Substitutions in a nanobody against a PqqD family protein

The target is a PqqD family protein from an unclassified Emticicia, possibly a single domain of it: MNQKLNTTEIIIRKKENIESNILGDELVIMNVETGKYITLNNIATVIWEKLEQPTTAENLIQHLISRFDVNEDQCARETYAFLEKLKEQGLIS

The starting binder is a nanobody, numbered sequentially along its chain: QVQLVESGGGLVQAGGSLRLSCAASERSSSIADMGWFRQAPGKEREFVAAISLEVTDTDYADSVKGRFTISRDNNKNTISLQMNSLKPEDTAVYYCAAGRGFLPTPREEDYVHWGQGTQVTVSS

Modelled complex:
């Protein structure tokens, strides 16, 4: 079975059994089924908020490049890696 | 304008422990990850560990997994490297580095600020 995201695959944020809270200037997200959590700042929070609507990795990367002064290649590599981590933690599908 | 200052290096016996620290001269919103690299005499600089300041995530070289722990402080301008079970092959100059990526990265070219280095010597 395919375990890696491609550029056009639709990414859907898990809607149930997710707790989130702002703690200081950070967003904390927990998968209550696994007890795992992640803390997000700046760019990572933008990605998470953009995932509120179904989208693709291609759209996310283009959004980040248009909004932030980032190296395009590094941005793409890190966006894919981050999405794979979210998928492994059960936060997206 | 961002300066990184390492501290905590020294001489230690094999099996011992050291804790390195790296302080950034200022908090900059453009710094999103930090890490440690090391260079032994006559060798190329190699990745040791990295931590994201954006997400709860770390990365380690296979040679240090389980022995070294990277951490950040609450104000995010200082990182530390706890080095346990030290071996003679850990002897190197350790460099702190900072970059603009939001994930930890083992790629040296992703880092834009570098410290002067601190010597760690592990004797047998």
């Amino acid at each position: 079975m395919n375990q890696k995201l491609n550029t056009t695959e639709i990414i859907i944020r898990k809607k149930e059994n997710i707790e989130s809270n702002i703690l200081g200037d950070e967003l904390v997200i927990m998968n209550v089924e696994t007890g795992k959590y992640i803390t997000l700042n700046n760019i990572a929070t933008v990605i998470w908020e953009k995932l509120e609507q179904p989208t693709t990795a291609e759209n996310l990367i283009q959004h980040l490049i248009s909004r932030f002064d980032v190296n395009e290649d590094q941005c793409a590599r890190e966006t894919y890696a981050f999405l794979e981590k979210l998928k492994e933690q059960g936060l997206i599908s | 304008q961002v300066q990184l200052v390492e501290s905590g290096g020294g001489l230690v016996q094999a099996g011992g422990s050291l804790r390195l620290s790296c302080a950034a001269s200022e908090r900059s919103s453009s710094i999103a990850d930090m890490g440690w690299f090391r260079q032994a005499p006559g060798k190329e600089r190699e990745f040791v560990a990295a931590i994201s300041l954006e997400v709860t995530d770390t990365d380690y070289a296979d040679s240090v997994k389980g022995r070294f722990t990277i951490s950040r402080d609450n104000n995010k301008n200082t990182i530390s490297l706890q080095m346990n079970s030290l071996k003679p092959e850990d002897t190197a100059v350790y460099y702190c580095a900072a970059g603009r990526g939001f994930l930890p990265t083992p790629r040296e070219e992703d880092y834009v600020h570098w410290g002067q280095g601190t010597q760690v010597t592990v004797s047998s």

Every structure and binding effect described here is a computational prediction, not a measurement.

The first mutant, G101L in the binder's CDR3, is computed to be unfavorable. The original glycine only grazes the target's Q74 and E78, and with leucine the complex has no reliable pose. Glycine takes little room and allows backbone angles that other residues resist, and either property may matter here. The starting design remains the incumbent, the best so far and the parent of the next mutant.

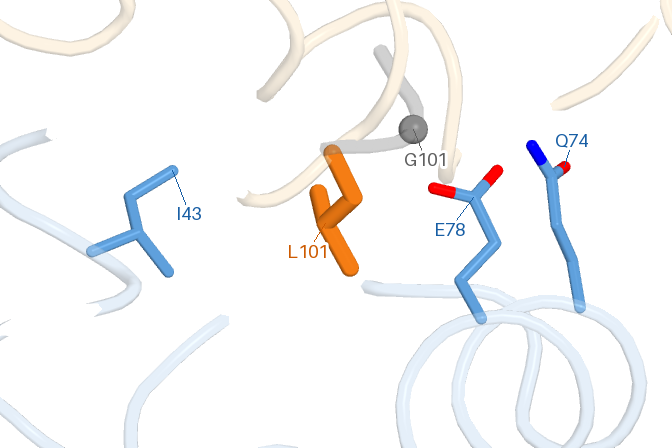
G101L near the target's I43, Q74 and E78, with the old side chain in gray, the new one in orange and target residues in blue. In every panel, a dashed line is a polar contact in that particular model; a bond that most other predictions lack is treated as absent in the text.

G101F + L103I + D110S, all in CDR3, brings a large predicted loss. In the incumbent, L103 lies against the target's E78, A81 and F82, while D110 rests on Q74 and forms a salt bridge with R77. The mutant cannot be placed with confidence. It enlarges the glycine, reshapes a hydrophobic contact and removes a charge all at once, so the damage cannot be assigned.

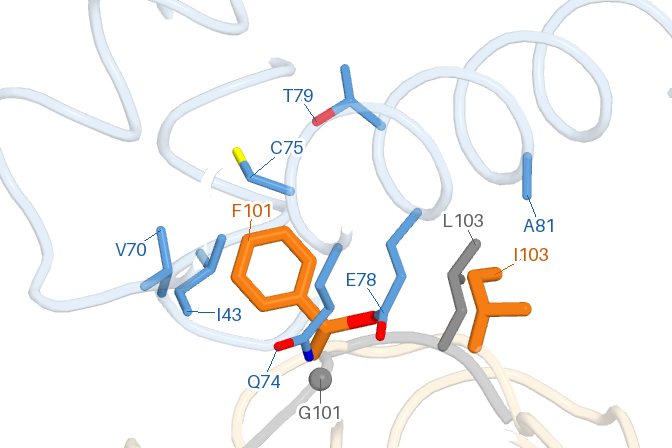
L103I and G101F with target residues including I43, Q74, E78 and A81.

With T105F in CDR3, predicted affinity falls sharply. The threonine only brushes the target's E78, and phenylalanine leaves no dependable pose. So small a contact does not explain so large an effect; the threonine may help shape the loop.

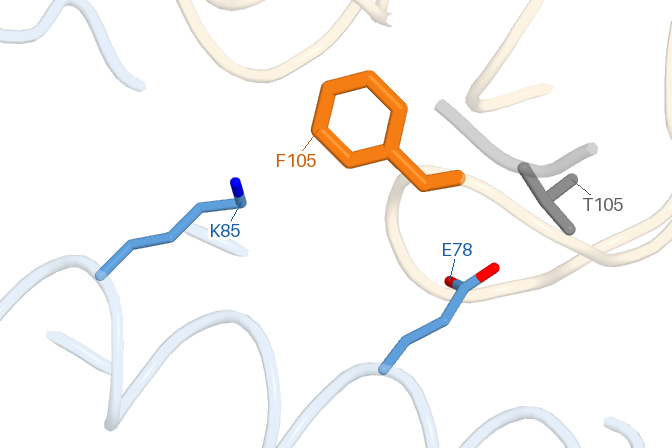
T105F laid onto the incumbent's pose, near the target's E78 and K85.

T105N is also computed to be strongly unfavorable. Asparagine is polar and close to threonine in size, yet the position of the binder again becomes uncertain. Bulk alone is therefore a poor explanation. Threonine's branched shape or its hydroxyl may be what the loop needs.

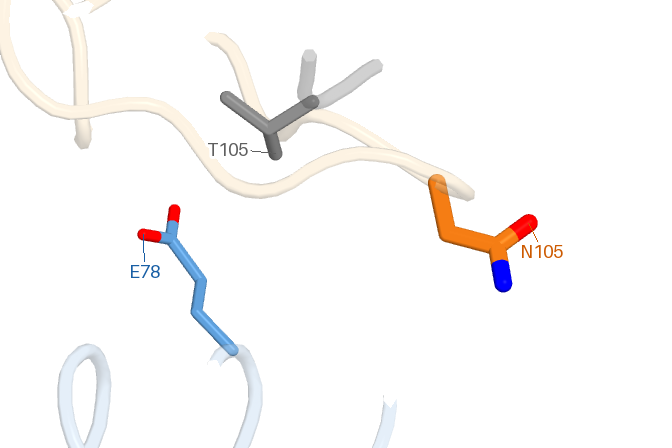
T105N laid onto the incumbent's pose, beside the target's E78.

F102Y in CDR3 gives a large predicted loss. The binder's F102 sits among the target's I43, I47, E78 and F82, and its backbone hydrogen-bonds to E78. Tyrosine adds only a hydroxyl, but no convincing pose survives. A plausible reading is that this largely hydrophobic site fits phenylalanine closely and does not accommodate an extra polar group.

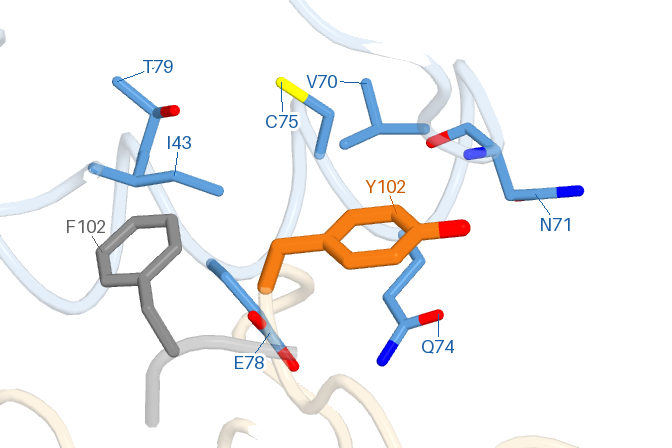
F102Y laid onto the incumbent's pose, among target residues including I43, Q74, E78 and T79.

For E54D + F102L + D110E, predicted affinity drops steeply. E54, in CDR2, pairs its backbone with that of the target's N41 and hydrogen-bonds to N42 and the backbone of N42 and I43. The substitutions shorten this acid, remove the ring at 102 and lengthen the acid facing the target's R77. Each looks conservative, but together they leave no trustworthy pose.

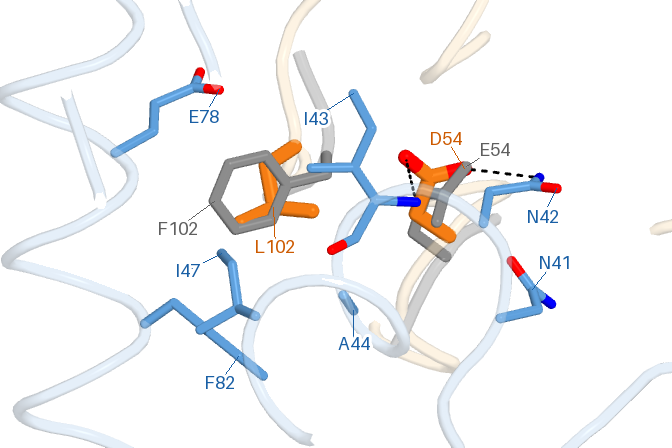
E54D and F102L with target residues including N41, N42, I43, I47 and F82.

T105Y is computed to be highly unfavorable. The light touch on the target's E78 gives way to an unresolved complex. Since tyrosine has a hydroxyl too, offering that group on a different frame evidently does not replace threonine.

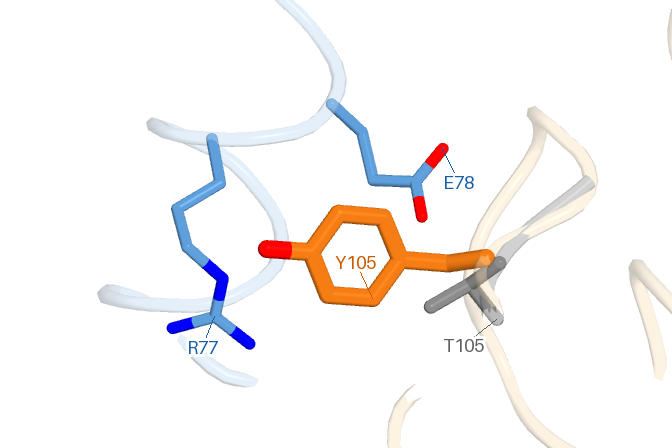
T105Y near the target's R77 and E78.

A large predicted loss follows D110R. Aspartate here pairs with the target's R77, although it also lies near the like charge of E78. Arginine yields no reliable pose, which suggests that turning attraction to R77 into repulsion costs more than any relief near E78 could repay.

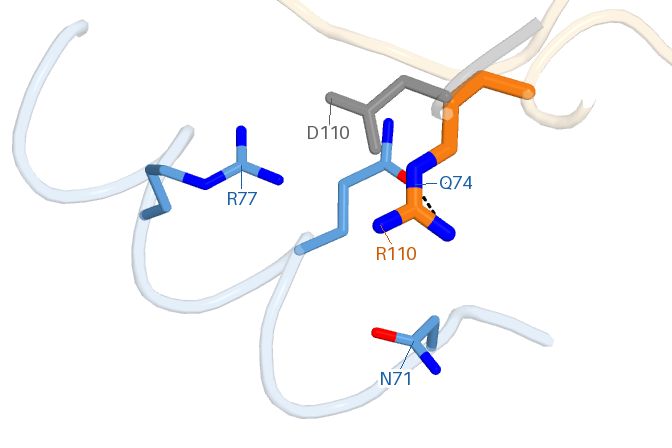
D110R with the target's N71, Q74 and R77.

Under E54R + G101Y + L103M, predicted affinity falls a long way. The mutant reverses the charge that sits against the target's N41 and N42, puts a ring in place of glycine and alters the side chain lying on A81 and F82. Its pose is uncertain, and any of these substitutions could be responsible.

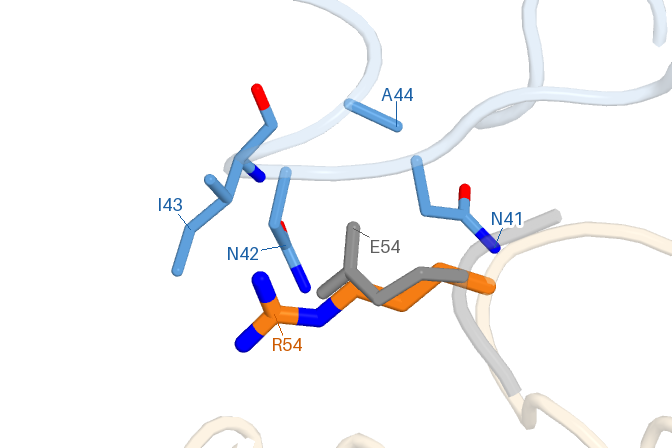
E54R laid onto the incumbent's pose, beside the target's N41, N42, I43 and A44.

D110E leaves predicted affinity about level. Glutamate keeps the salt bridge to the target's R77 and adds a hydrogen bond to Q74, while the binder's V55 loses its contact with I38. Set beside D110R, this suggests that negative charge matters more than length at 110. The starting design is still the incumbent.

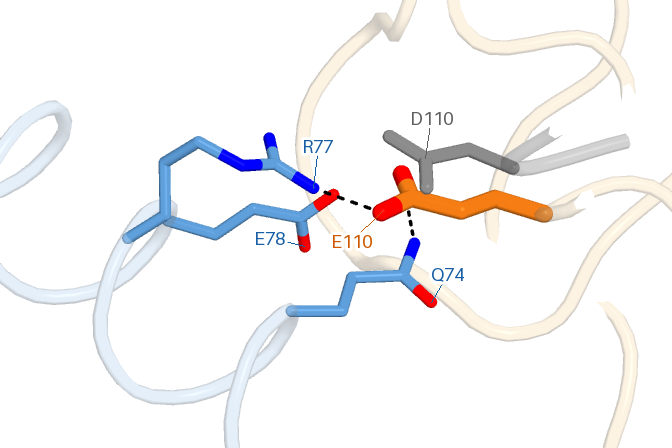
D110E with the target's Q74, R77 and E78.

D33G + E54D + T56S produces a predicted gain and becomes the incumbent. In CDR1, glycine removes an acid that sat close to the target's E78, plausibly easing repulsion. In CDR2, D54 keeps the backbone pairing with the target's N41 and hydrogen bonds to N42 and the I43 backbone. S56 preserves the backbone pairing with the target's T39 and packs on that residue, giving up threonine's contact with I38 and its bond to the T39 side chain. This mutant cannot apportion the credit. It does show that E54D can be tolerated, as D110E is, making F102L the main suspect in their earlier combination.

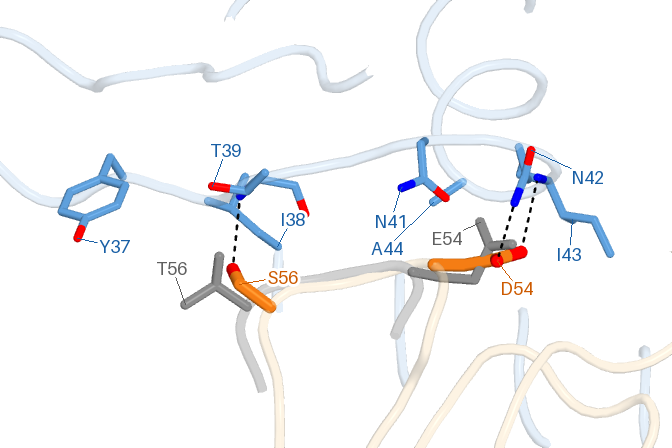
E54D and T56S along target residues including I38, T39, N41, N42 and I43.

R107N in CDR3 is computed to be roughly neutral and is not kept. Arginine rests against the target's R77 despite their shared positive charge, whereas asparagine hardly reaches it. Lost packing and relieved repulsion may cancel.

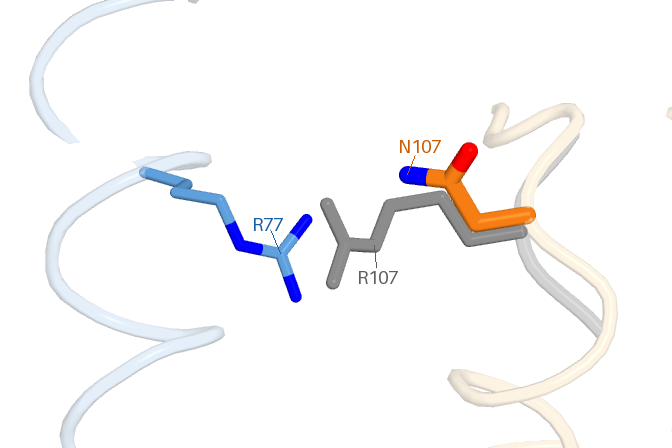
R107N beside the target's R77.

Predicted affinity falls heavily with F102V. Valine is hydrophobic but probably too short to span the target's I43, I47 and F82 as the ring does, and no confident placement emerges. Taken with the tyrosine and leucine mutants, this points to a site that selects for shape as well as hydrophobicity.

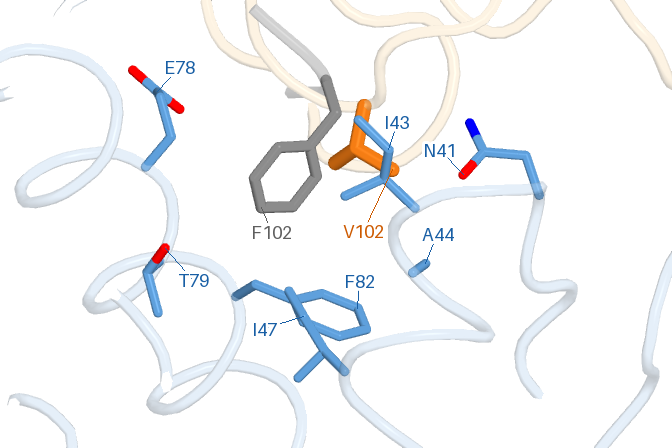
F102V among target residues including I43, I47, E78 and F82.

D54L + G101M + L103K is a large predicted loss, again without a settled pose. Leucine cannot make aspartate's side-chain hydrogen bonds at the target's N42 and I43, methionine replaces the compact glycine, and lysine brings a charge to the contact with A81 and F82. All are plausible liabilities, but none is isolated.

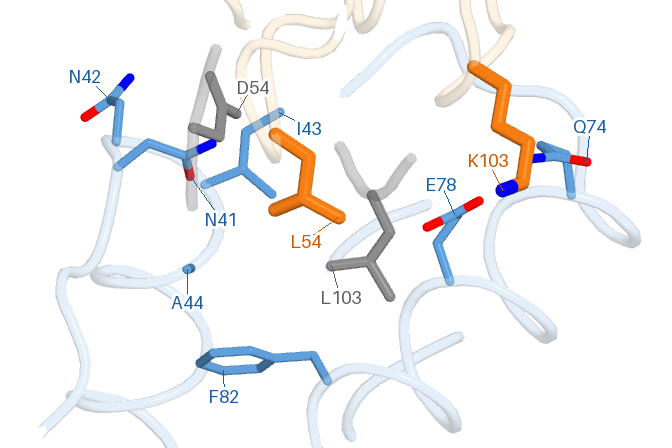
D54L and L103K with target residues including N42, I43, E78 and F82.

V55D + L103I + R107M is computed to be very unfavorable. The incumbent's V55, in CDR2, lies on the target's I38 and F82, a hydrophobic surface where a carboxylate would be costly to bury. The mutant also alters the side chains facing the target's A81 and R77, and with no reliable pose, blaming the aspartate remains a guess.

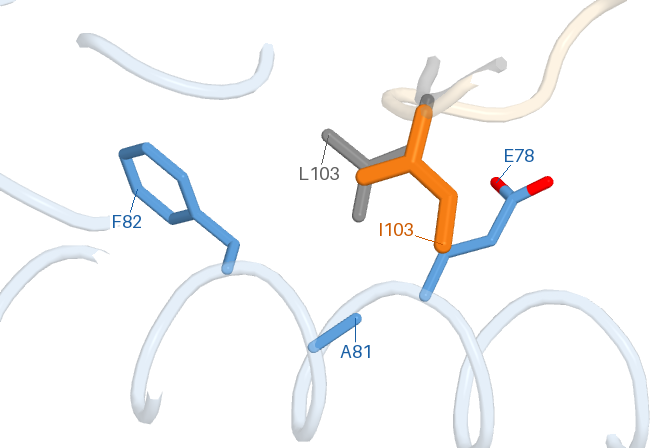
L103I with the target's E78, A81 and F82.

With T58S in CDR2, predicted affinity rises, and the mutant takes over as incumbent. Neither threonine nor serine makes steady contact with the target. The neighboring binder residue D57 does gain packing against the target's K85, its salt-bridge partner in the starting design, so the benefit may come from a small adjustment of the loop.

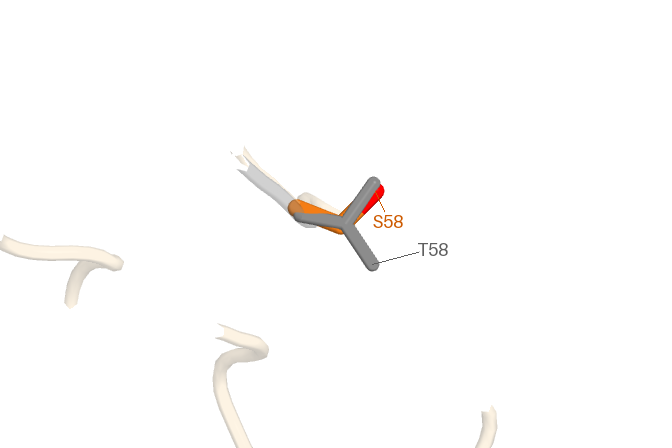
T58S, with no target residue close enough to be drawn.

V112D in CDR3 is computed to be favorable and is carried into a new incumbent. Position 112 has no lasting target contact before or after. Elsewhere, the binder's S30 now meets the target's D69, and the binder's R100 settles against D69 and V70. The aspartate may reposition the loops so that they reach this part of the target, though the contacts do not show how.

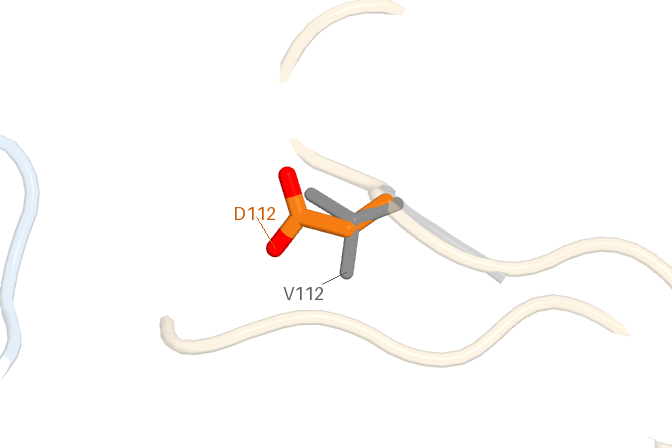
V112D, with no target residue near enough to appear.

S56T, a reversal of an earlier substitution, gives a predicted loss. Threonine keeps the backbone pairing with the target's T39 but loses serine's other hydrogen bond and packing there. The binder's V55 also comes off the target's L40, and its S30 off D69. The extra methyl group may disturb how CDR2 sits, and in this background serine is favored in its own right.

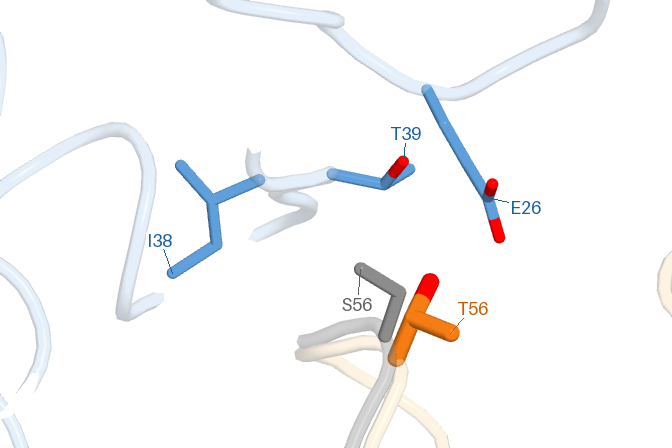
S56T with the target's E26, I38 and T39.

For S30A + D54E + R107M, predicted affinity falls. Alanine drops the CDR1 contact with the target's D69, and methionine barely reaches R77. Glutamate retains the bonds to the target's N41 backbone and I43 backbone and adds one to N42, but no longer packs on N41. Because R107N is neutral, positions 30 and 54 are the likelier causes, although these substitutions are not separated. The incumbent stands.

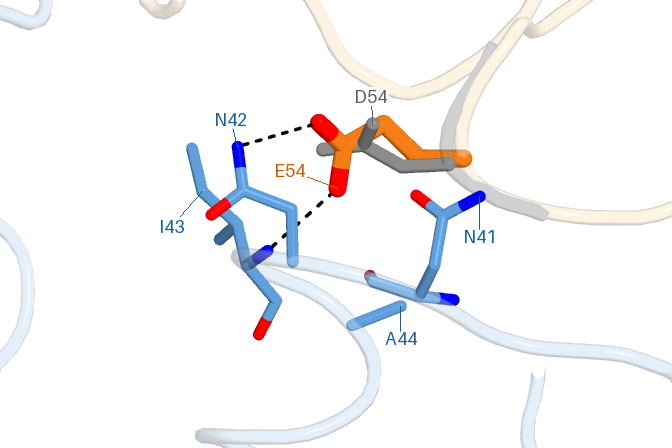
D54E with the target's N41, N42, I43 and A44.

The best design overall carries D33G + E54D + T56S + T58S + V112D. It represents a large predicted gain over the start, and its modelled interface is moderately confident.

Its sequence is: QVQLVESGGGLVQAGGSLRLSCAASERSSSIAGMGWFRQAPGKEREFVAAISLDVSDSDYADSVKGRFTISRDNNKNTISLQMNSLKPEDTAVYYCAAGRGFLPTPREEDYDHWGQGTQVTVSS

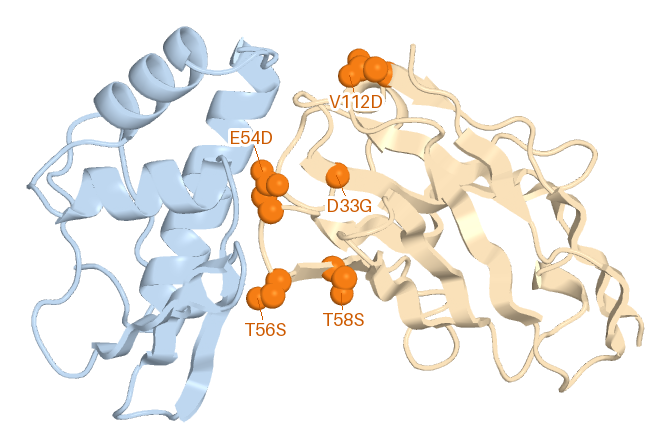
The whole final complex, with the target in pale blue, the binder in pale orange and side chains that differ from the start as orange spheres.

The predictions favor a binder that covers this target's hydrophobic surface with closely fitted side chains. Phenylalanine at binder position 102, against the target's I43, I47, E78 and F82, is preferred over every replacement tried. The binder's L103 on A81 and F82 and its V55 on I38, L40 and F82 extend that cover, though neither is tested alone. Alongside, CDR2 pairs its backbone with the target's T39 and N41, favoring serine at 56 and an acid at 54, with aspartate in the best design.

Around this core, the models favor complementary charges: an acid at binder position 110 for the target's R77, and salt bridges from the binder's D57, R72 and R100 to the target's K85, E26 and D69, respectively. Binder position 107 appears less demanding, while S58 and D112 seem to help indirectly. The predictions argue against enlarging the binder's G101, replacing its F102 or T105, and putting a positive charge at 110. Removing the acid at binder position 33, near the target's E78, may help, but that substitution is only seen in combination.